Scientist: The target is the DUF5672 domain-containing protein from Adineta steineri: MSTIKPIVTDYYPNIAVLVEFCTTDLIVTVVHNVNDHILSTWSIQIFHEKDNQYFIRNSTLAPLILSGKIILTYMNVVHGKNETNTLLTDLKFWQRVRGEKIFFFQIDSIMCRNSPHKITDYFQYDYIGYVDNGGFSLRSRNETLALLALRPYNKQMPEDVWYGLNLRQVNGLVAPVHIAKTFAVESLYYERPLGVHQFNLLCSVREKLFQTCSESRMAMFEKCK

The starting nanobody, numbered sequentially along its chain, is: QVQLQESGGGLVQAGGSLRLSCAASGTVSIIDLAGWYRQAPGKEREFVAAIGVFGNTYYADSVKGRFTISRDNAKNTVYLQMNSLKPEDTAVYYCAVLVFDRALGEDVPYWGQGTQVTVSS

The predicted pose of the binder on its target:
């Protein structure tokens, strides 16, 4: 007689989070990239909609989903379709995130295999990400929830700028720029960053970055002329 | 609640075959993903094979060409046909199924208790 051992999704100390509602192969590529750069004890949570649910389940991610390493969290497409600033300032969204130290990433971000930096090097910060782009960021859930309970989001500014200015009000520690550039390259060059997101660099500088992070070609939004 | 009944394990000589079965019962209407993992003594649990609701299959490199996963949706049962067995296939084999939990809005994996497969030389 076999005993059933249900696995109930738990609250985790560390979790990587992707929110993506479109059907795109980039989901599979980026999730595998992140999984290769986080410790085996981390979980990955993918917030998805009905339209991309089948695609994600029937991809090379299937073994990780079936094992519980990847948590698929359904969002109703009718009222879950929101731009990033609205979503990342929604208290109810943050309450559904299954972890305390949260690494957010996007389909246009990538982690660099050759970086000397580890994601755990940044755990002292309650927010680290490059200014004006919070889609590749490491955040503390408790401090985020505390700020959202304390103060309404100012819709006149991007969410990452707002968190950067206000997290200190709940004793949150925000990484300074000289540290943040080693975490993620976007508009400020650093030779061997942990990752890259939507970067906009001069062409000659991009070529240097490609040499130390060949994966960064996947995060490029503008072509050089 | 989901209950998994595994069967088909046992002792077999190298080169032989076994067929594992995993029958799901309880409050299960449709199993989305299902599969098998194995754990040898002193090793971490490793992926063996998985099958989706529409029949797409995934295999670990170590078992491709020797193992075949299949499912019978009418019986809520998943099968693993293991051919050309080797001593290194010796392990406890665990069935896993993925079931959507409406209260959580999440897909939740369930595990069987495991069945021993022993391949002697």
């Amino acid at each position: 007689m076999s005993t059933i051992k249900p696995i109930v999704t738990d609250y985790y100390p560390n979790i990587a989070v992707l929110v993506e509602f479109c059907t795109t192969d980039l989901i599979v590529t980026v999730v595998h990239n992140v999984n290769d750069h986080i410790l085996s004890t981390w979980s990955i949570q993918i917030f998805h909609e009905k339209d991309n649910q089948y695609f994600i389940r029937n991809s090379t991610l299937a073994p990780l989903i079936l094992s519980g390493k990847i948590i698929l969290t359904y969002m109703n497409v009718v009222h879950g379709k929101n731009e990033t600033n609205t979503l990342l300032t929604d208290l109810k969204f943050w309450q559904r995130v299954r972890g305390e130290k949260i690494f957010f990433f996007q389909i246009d971000s990538i982690m660099c295999r050759n970086s000397p930096h580890k994601i755990t090097d940044y755990f002292q910060y309650d927010y680290i990400g490059y200014v004006d782009n919070g889609g590749f960021s490491l955040r503390s859930r408790n401090e985020t929830l505390a700020l959202l309970a304390l103060r309404p989001y100012n819709k006149q500014m991007p969410e990452d700028v707002w968190y950067g200015l206000n997290l200190r009000q709940v004793n949150g520690l925000v990484a300074p720029v000289h540290i943040a550039k080693t975490f993620a390259v976007e508009s400020l060059y650093y030779e061997r960053p942990l990752g890259v997101h939507q970067f906009n660099l001069l062409c000659s500088v991009r070529e240097k970055l490609f040499q130390t992070c060949s994966e960064s070609r996947m995060a490029m939004f503008e072509k050089c002329k | 609640q989901v209950q998994l009944q595994e069967s088909g394990g046992g002792l077999v000589q190298a080169g032989g075959s076994l067929r594992l079965s995993c029958a799901a019962s309880g409050t299960v209407s449709i199993i989305d993903l299902a599969g098998w993992y194995r754990q040898a003594p002193g090793k971490e649990r490793e992926f063996v094979a998985a099958i989706g609701v529409f029949g797409n299959t995934y295999y670990a490199d170590s078992v491709k060409g020797r193992f075949t996963i299949s499912r019978d949706n009418a019986k809520n049962t998943v099968y693993l046909q293991m051919n050309s067995l080797k001593p290194e296939d010796t392990a406890v084999y665990y069935c896993a199924v993925l079931v959507f939990d409406r209260a959580l809005g999440e897909d939740v994996p369930y595990w069987g208790q495991g069945t021993q497969v022993t391949v002697s030389s």

Colleague: All structures and binding effects here are computed; none are measured.

Scientist: Is the binder mutant with Y58E and P109V a gain or a loss for binding?

Colleague: A predicted loss. Binder Tyr58 hydrogen-bonds to the target's Asn58 backbone and lies against Asn58, Ser59 and Ala62, whereas glutamate meets only target Thr60. Binder residue 109 shifts from target Ile7 to Leu66, and a backbone bond to target Tyr74 disappears. Either swap could be responsible.

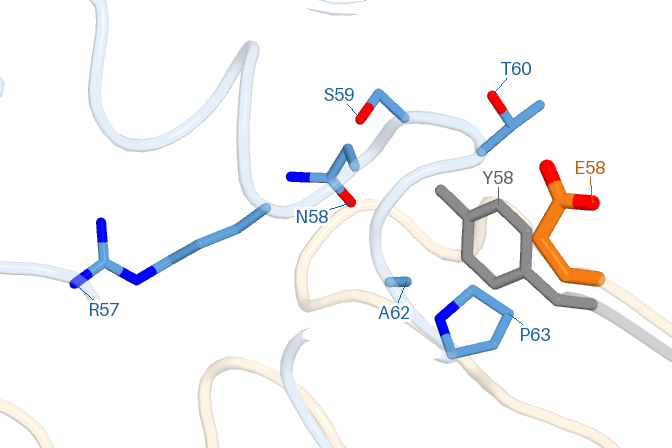
Y58E near target Asn58, Thr60 and Ala62, with the old side chain gray, the new one orange and target residues blue. Only one of the repeated predictions is pictured each time, with dashes for its possible hydrogen bonds; the text follows the consensus of the predictions, so the two can differ.

Scientist: Suppose we pair E106H with P109V. Is that an upgrade?

Colleague: No, a large predicted downgrade. Binder Glu106 forms a salt bridge with target Arg98 and hydrogen bonds with Thr9 and Thr73; histidine holds no lasting contact. Backbone bonds to target Leu72 and Tyr74 also vanish. Losing the acid may loosen CDR3, though the valine could contribute.

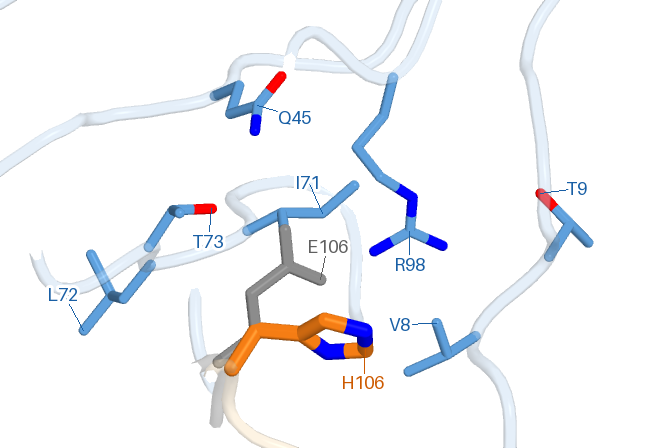
E106H beside target Thr9, Thr73 and Arg98.

Scientist: What does P109L alone do to affinity?

Colleague: It sharply reduces predicted affinity. Binder Pro109 rests against target Ile7, and with leucine the binder cannot be placed reliably. Proline's restricted backbone may help shape CDR3.

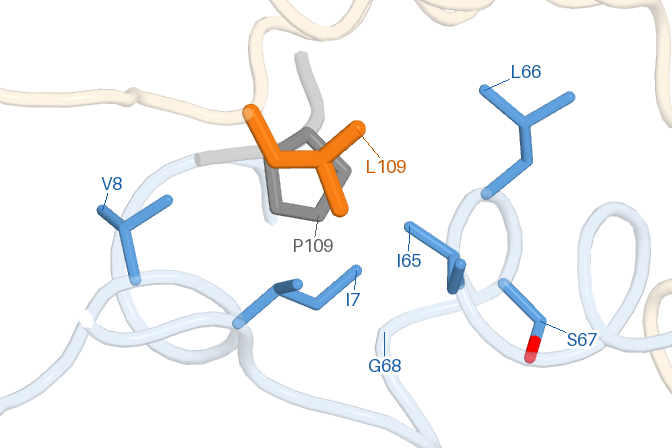
P109L near target Ile7 and Leu66.

Scientist: Is G52P with D107E a gain or a loss?

Colleague: A large loss, as modelled. Binder residue 52 only grazes target Asn58 either way. Binder Glu107 keeps aspartate's salt bridge to target Arg57 and backbone bond to Leu72, and adds packing on Leu72. The contacts don't explain the drop.

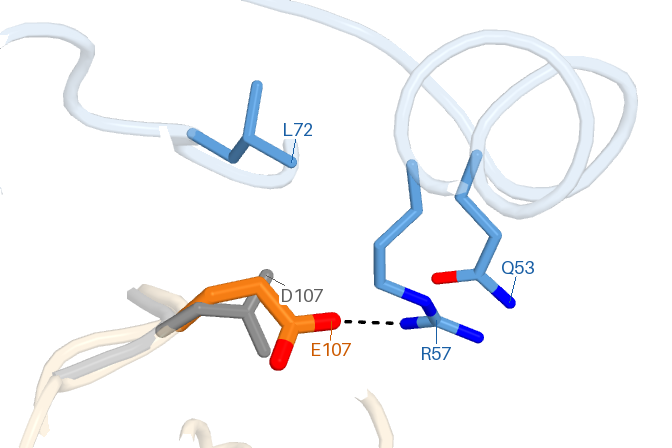
D107E with target Arg57 and Leu72.

Scientist: Would L33M with V108M be an upgrade?

Colleague: No, a steep computed downgrade. Binder Leu33 sits against target Ala62 and Ile65, while binder Val108 just brushes target Ile7 and Thr9. The mutant has no dependable bound structure, and the swaps' effects can't be separated.

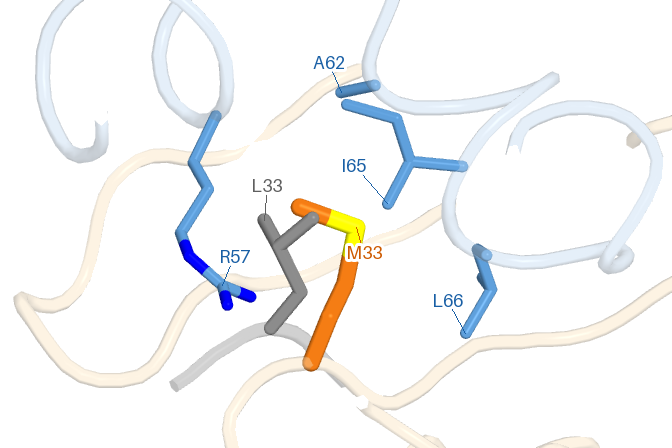
L33M among target Ala62, Ile65 and Leu66.

Scientist: What do L33V and V108L do to affinity?

Colleague: They greatly reduce it in the prediction, again leaving the binding arrangement uncertain. Valine may be too short to reach target Ala62 and Ile65 as leucine does, but the second swap clouds that reading.

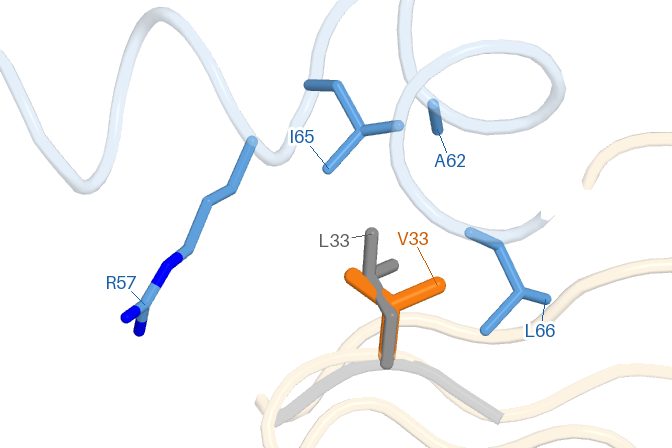
L33V overlaid on the baseline's pose, near target Ala62 and Ile65.

Scientist: And L33F by itself, gain or loss?

Colleague: A heavy predicted loss, with no trustworthy placement on the target. Phenylalanine is hydrophobic too, so the patch at target Ala62 and Ile65 seems to need leucine's size and shape as well.

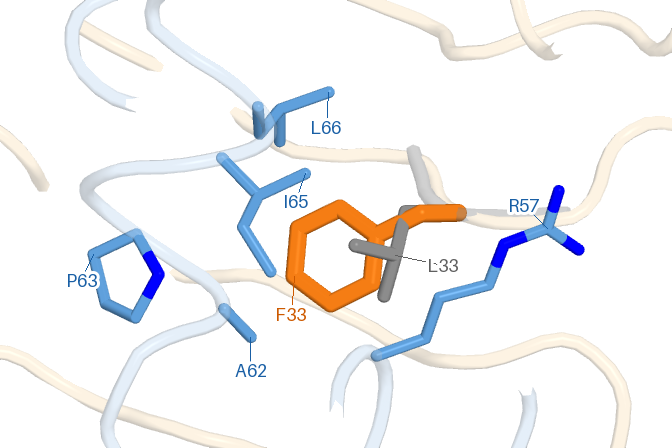
L33F overlaid on the baseline's pose, beside target Ala62, Ile65 and Leu66.

Scientist: Suppose we swap in Y58H and G105E. An upgrade?

Colleague: Yes, a predicted upgrade, and this becomes the baseline. Binder His58 keeps only tyrosine's contact with target Ala62. Binder Glu105 retains glycine's backbone bond to target Tyr74, while its side chain leans on that tyrosine and forms a salt bridge with target Arg96. Those additions plausibly help, though neither swap appears alone.

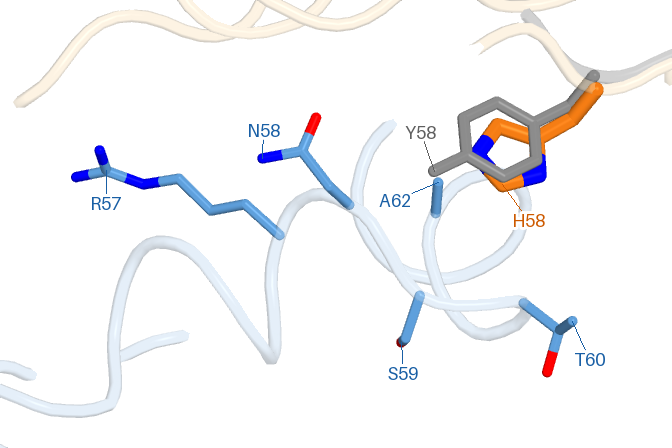
Y58H near target Asn58, Ser59 and Ala62.

Scientist: What does F54Y do to affinity?

Colleague: It leaves predicted affinity about the same, so the baseline keeps Phe54. Either ring in CDR2 lies against the target's own Tyr54, and the added hydroxyl gains no hydrogen bond to the target.

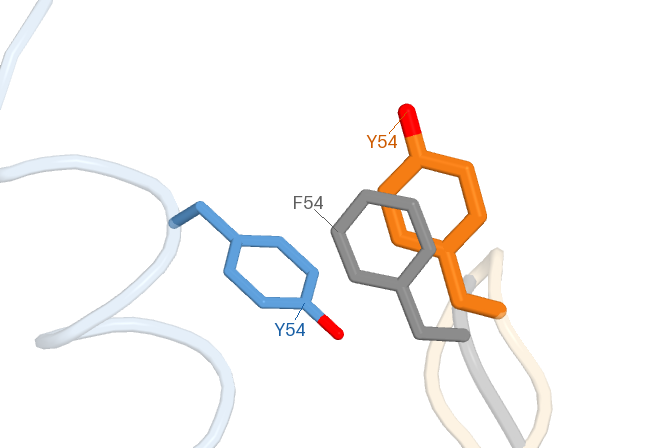
Binder swap F54Y beside target Tyr54.

Scientist: Is D32E a gain or a loss?

Colleague: A computed gain, and it joins the baseline. Both acids at this CDR1 position press against target Arg57 and form a salt bridge with it. Glutamate's extra reach may improve the geometry, but the contacts themselves are unchanged.

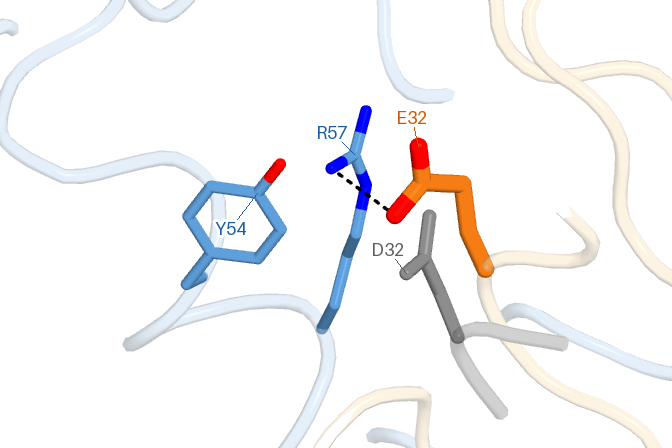
D32E with target Tyr54 and Arg57.

Scientist: Would L33T be an upgrade?

Colleague: No, a predicted downgrade. In this baseline, binder Leu33 touches target Ala62, Ile65 and Leu66. Threonine keeps only Leu66 and adds a hydrogen bond to the target's Arg57 backbone, while binder His58 trades target Ala62 for a bond to the Ser59 backbone. The polar contacts apparently don't repay the lost hydrophobic packing.

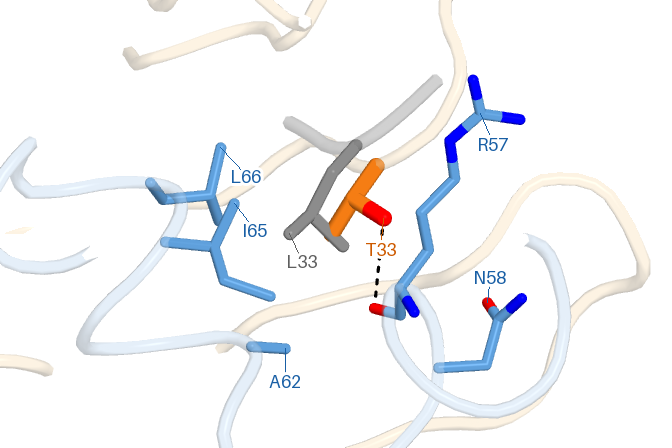
L33T among target Arg57, Ala62, Ile65 and Leu66.

Scientist: How do A96N and L104R affect affinity?

Colleague: They reduce modelled affinity. Binder Leu104 nestles against target Ile7 and Val8, and its backbone bonds to target Arg96. Arginine exchanges those contacts for a salt bridge with target Asp10, but sits near the like charge of Arg98. Binder Asn96 keeps alanine's contact with target Leu66 and bonds to its backbone, while binder Tyr37 loses its bond to target Ser67. Either swap may cost more than it adds.

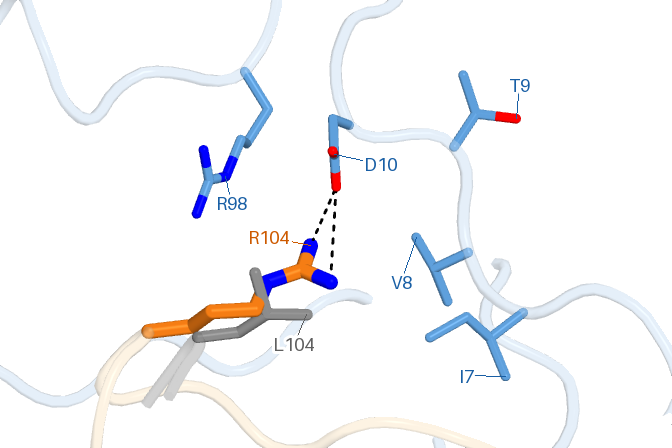
L104R near target Ile7, Val8, Asp10 and Arg98.

Scientist: Is L33Y with E106S a gain or a loss?

Colleague: A large predicted loss. Binder Tyr33 hydrogen-bonds to target Asn58 and the Arg57 backbone, but gives up Ile65 and Leu66. Binder Ser106 still bonds to target Thr73, yet lacks the charge to pair with Arg98. Packing against target Tyr74 goes too, and both swaps may contribute.

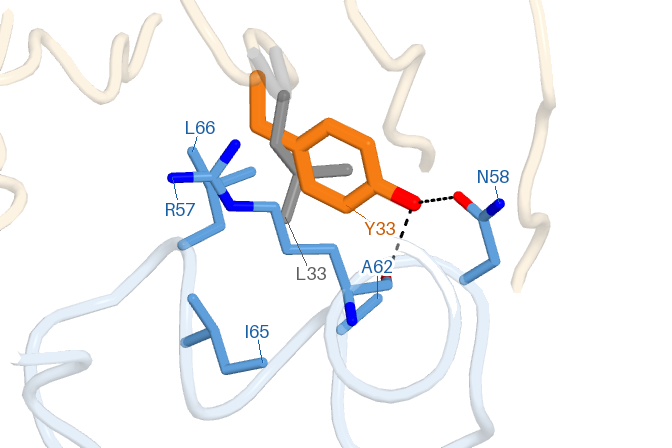
L33Y beside target Arg57, Asn58 and Ala62.

Scientist: Suppose H58S and L104G go in. An upgrade?

Colleague: No, a severe computed downgrade, with no reliable bound arrangement. Smaller residues would presumably sacrifice binder His58's contact with target Ala62 and binder Leu104's with target Ile7 and Val8. Glycine may also make CDR3 floppier.

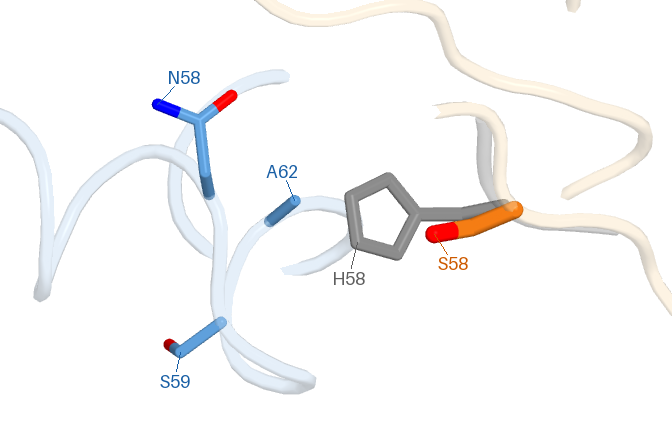
H58S overlaid on the baseline's pose, near target Asn58, Ser59 and Ala62.

Scientist: What do D101E and P109A do to affinity?

Colleague: They are expected to reduce it. Neither acid at binder position 101 has a persistent target partner. Binder Pro109 now only skims target Leu66 and Gly68, and alanine skims just Leu66. Contacts explain little here, though loop shape may matter.

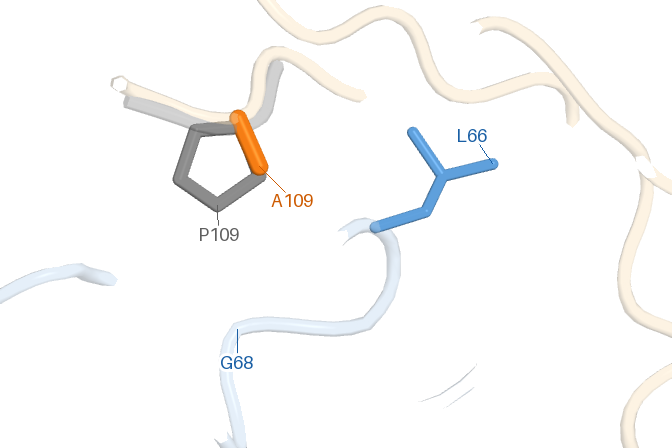
P109A near target Leu66 and Gly68.

Scientist: Which design is best overall?

Colleague: The one carrying D32E, Y58H and G105E, predicted to bind far better than the start, with a confidently modelled interface: QVQLQESGGGLVQAGGSLRLSCAASGTVSIIELAGWYRQAPGKEREFVAAIGVFGNTHYADSVKGRFTISRDNAKNTVYLQMNSLKPEDTAVYYCAVLVFDRALEEDVPYWGQGTQVTVSS

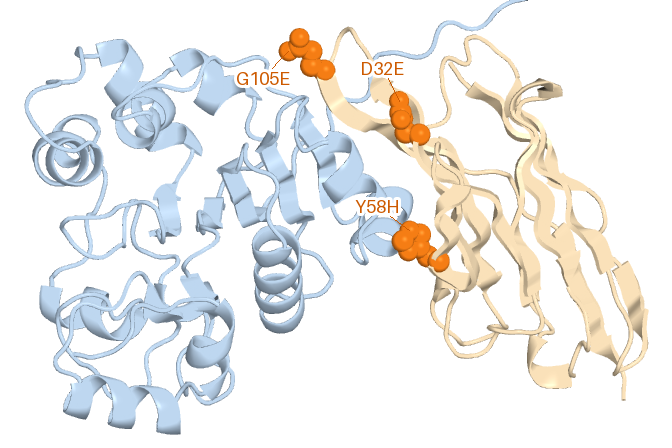
The final complex, with the target pale blue, the binder pale orange and the side chains from D32E, Y58H and G105E as orange spheres.

Scientist: So what does this target want from a binder?

Colleague: The predictions favor acids facing its arginines: binder Glu32 and Asp107 at target Arg57, Glu105 at Arg96, and Glu106 at Arg98. The CDR3 backbone also bonds to the target strand at Leu72 and Tyr74.

They favor well-fitted hydrophobic groups too. Binder Leu33, Ala96 and Leu98, with framework Tyr37, Phe47 and Trp111, cover the target helix from Ala62 to Ser67. Binder Leu104 covers target Ile7 and Val8, and either phenylalanine or tyrosine serves at binder position 54.

They argue against replacing binder Leu33 or Pro109. Less certainly, because the evidence comes from paired swaps, they disfavor removing the acid at 106, replacing Leu104, or combining G52P with D107E. Avoid giving up hydrophobic packing just to add a hydrogen bond or salt bridge.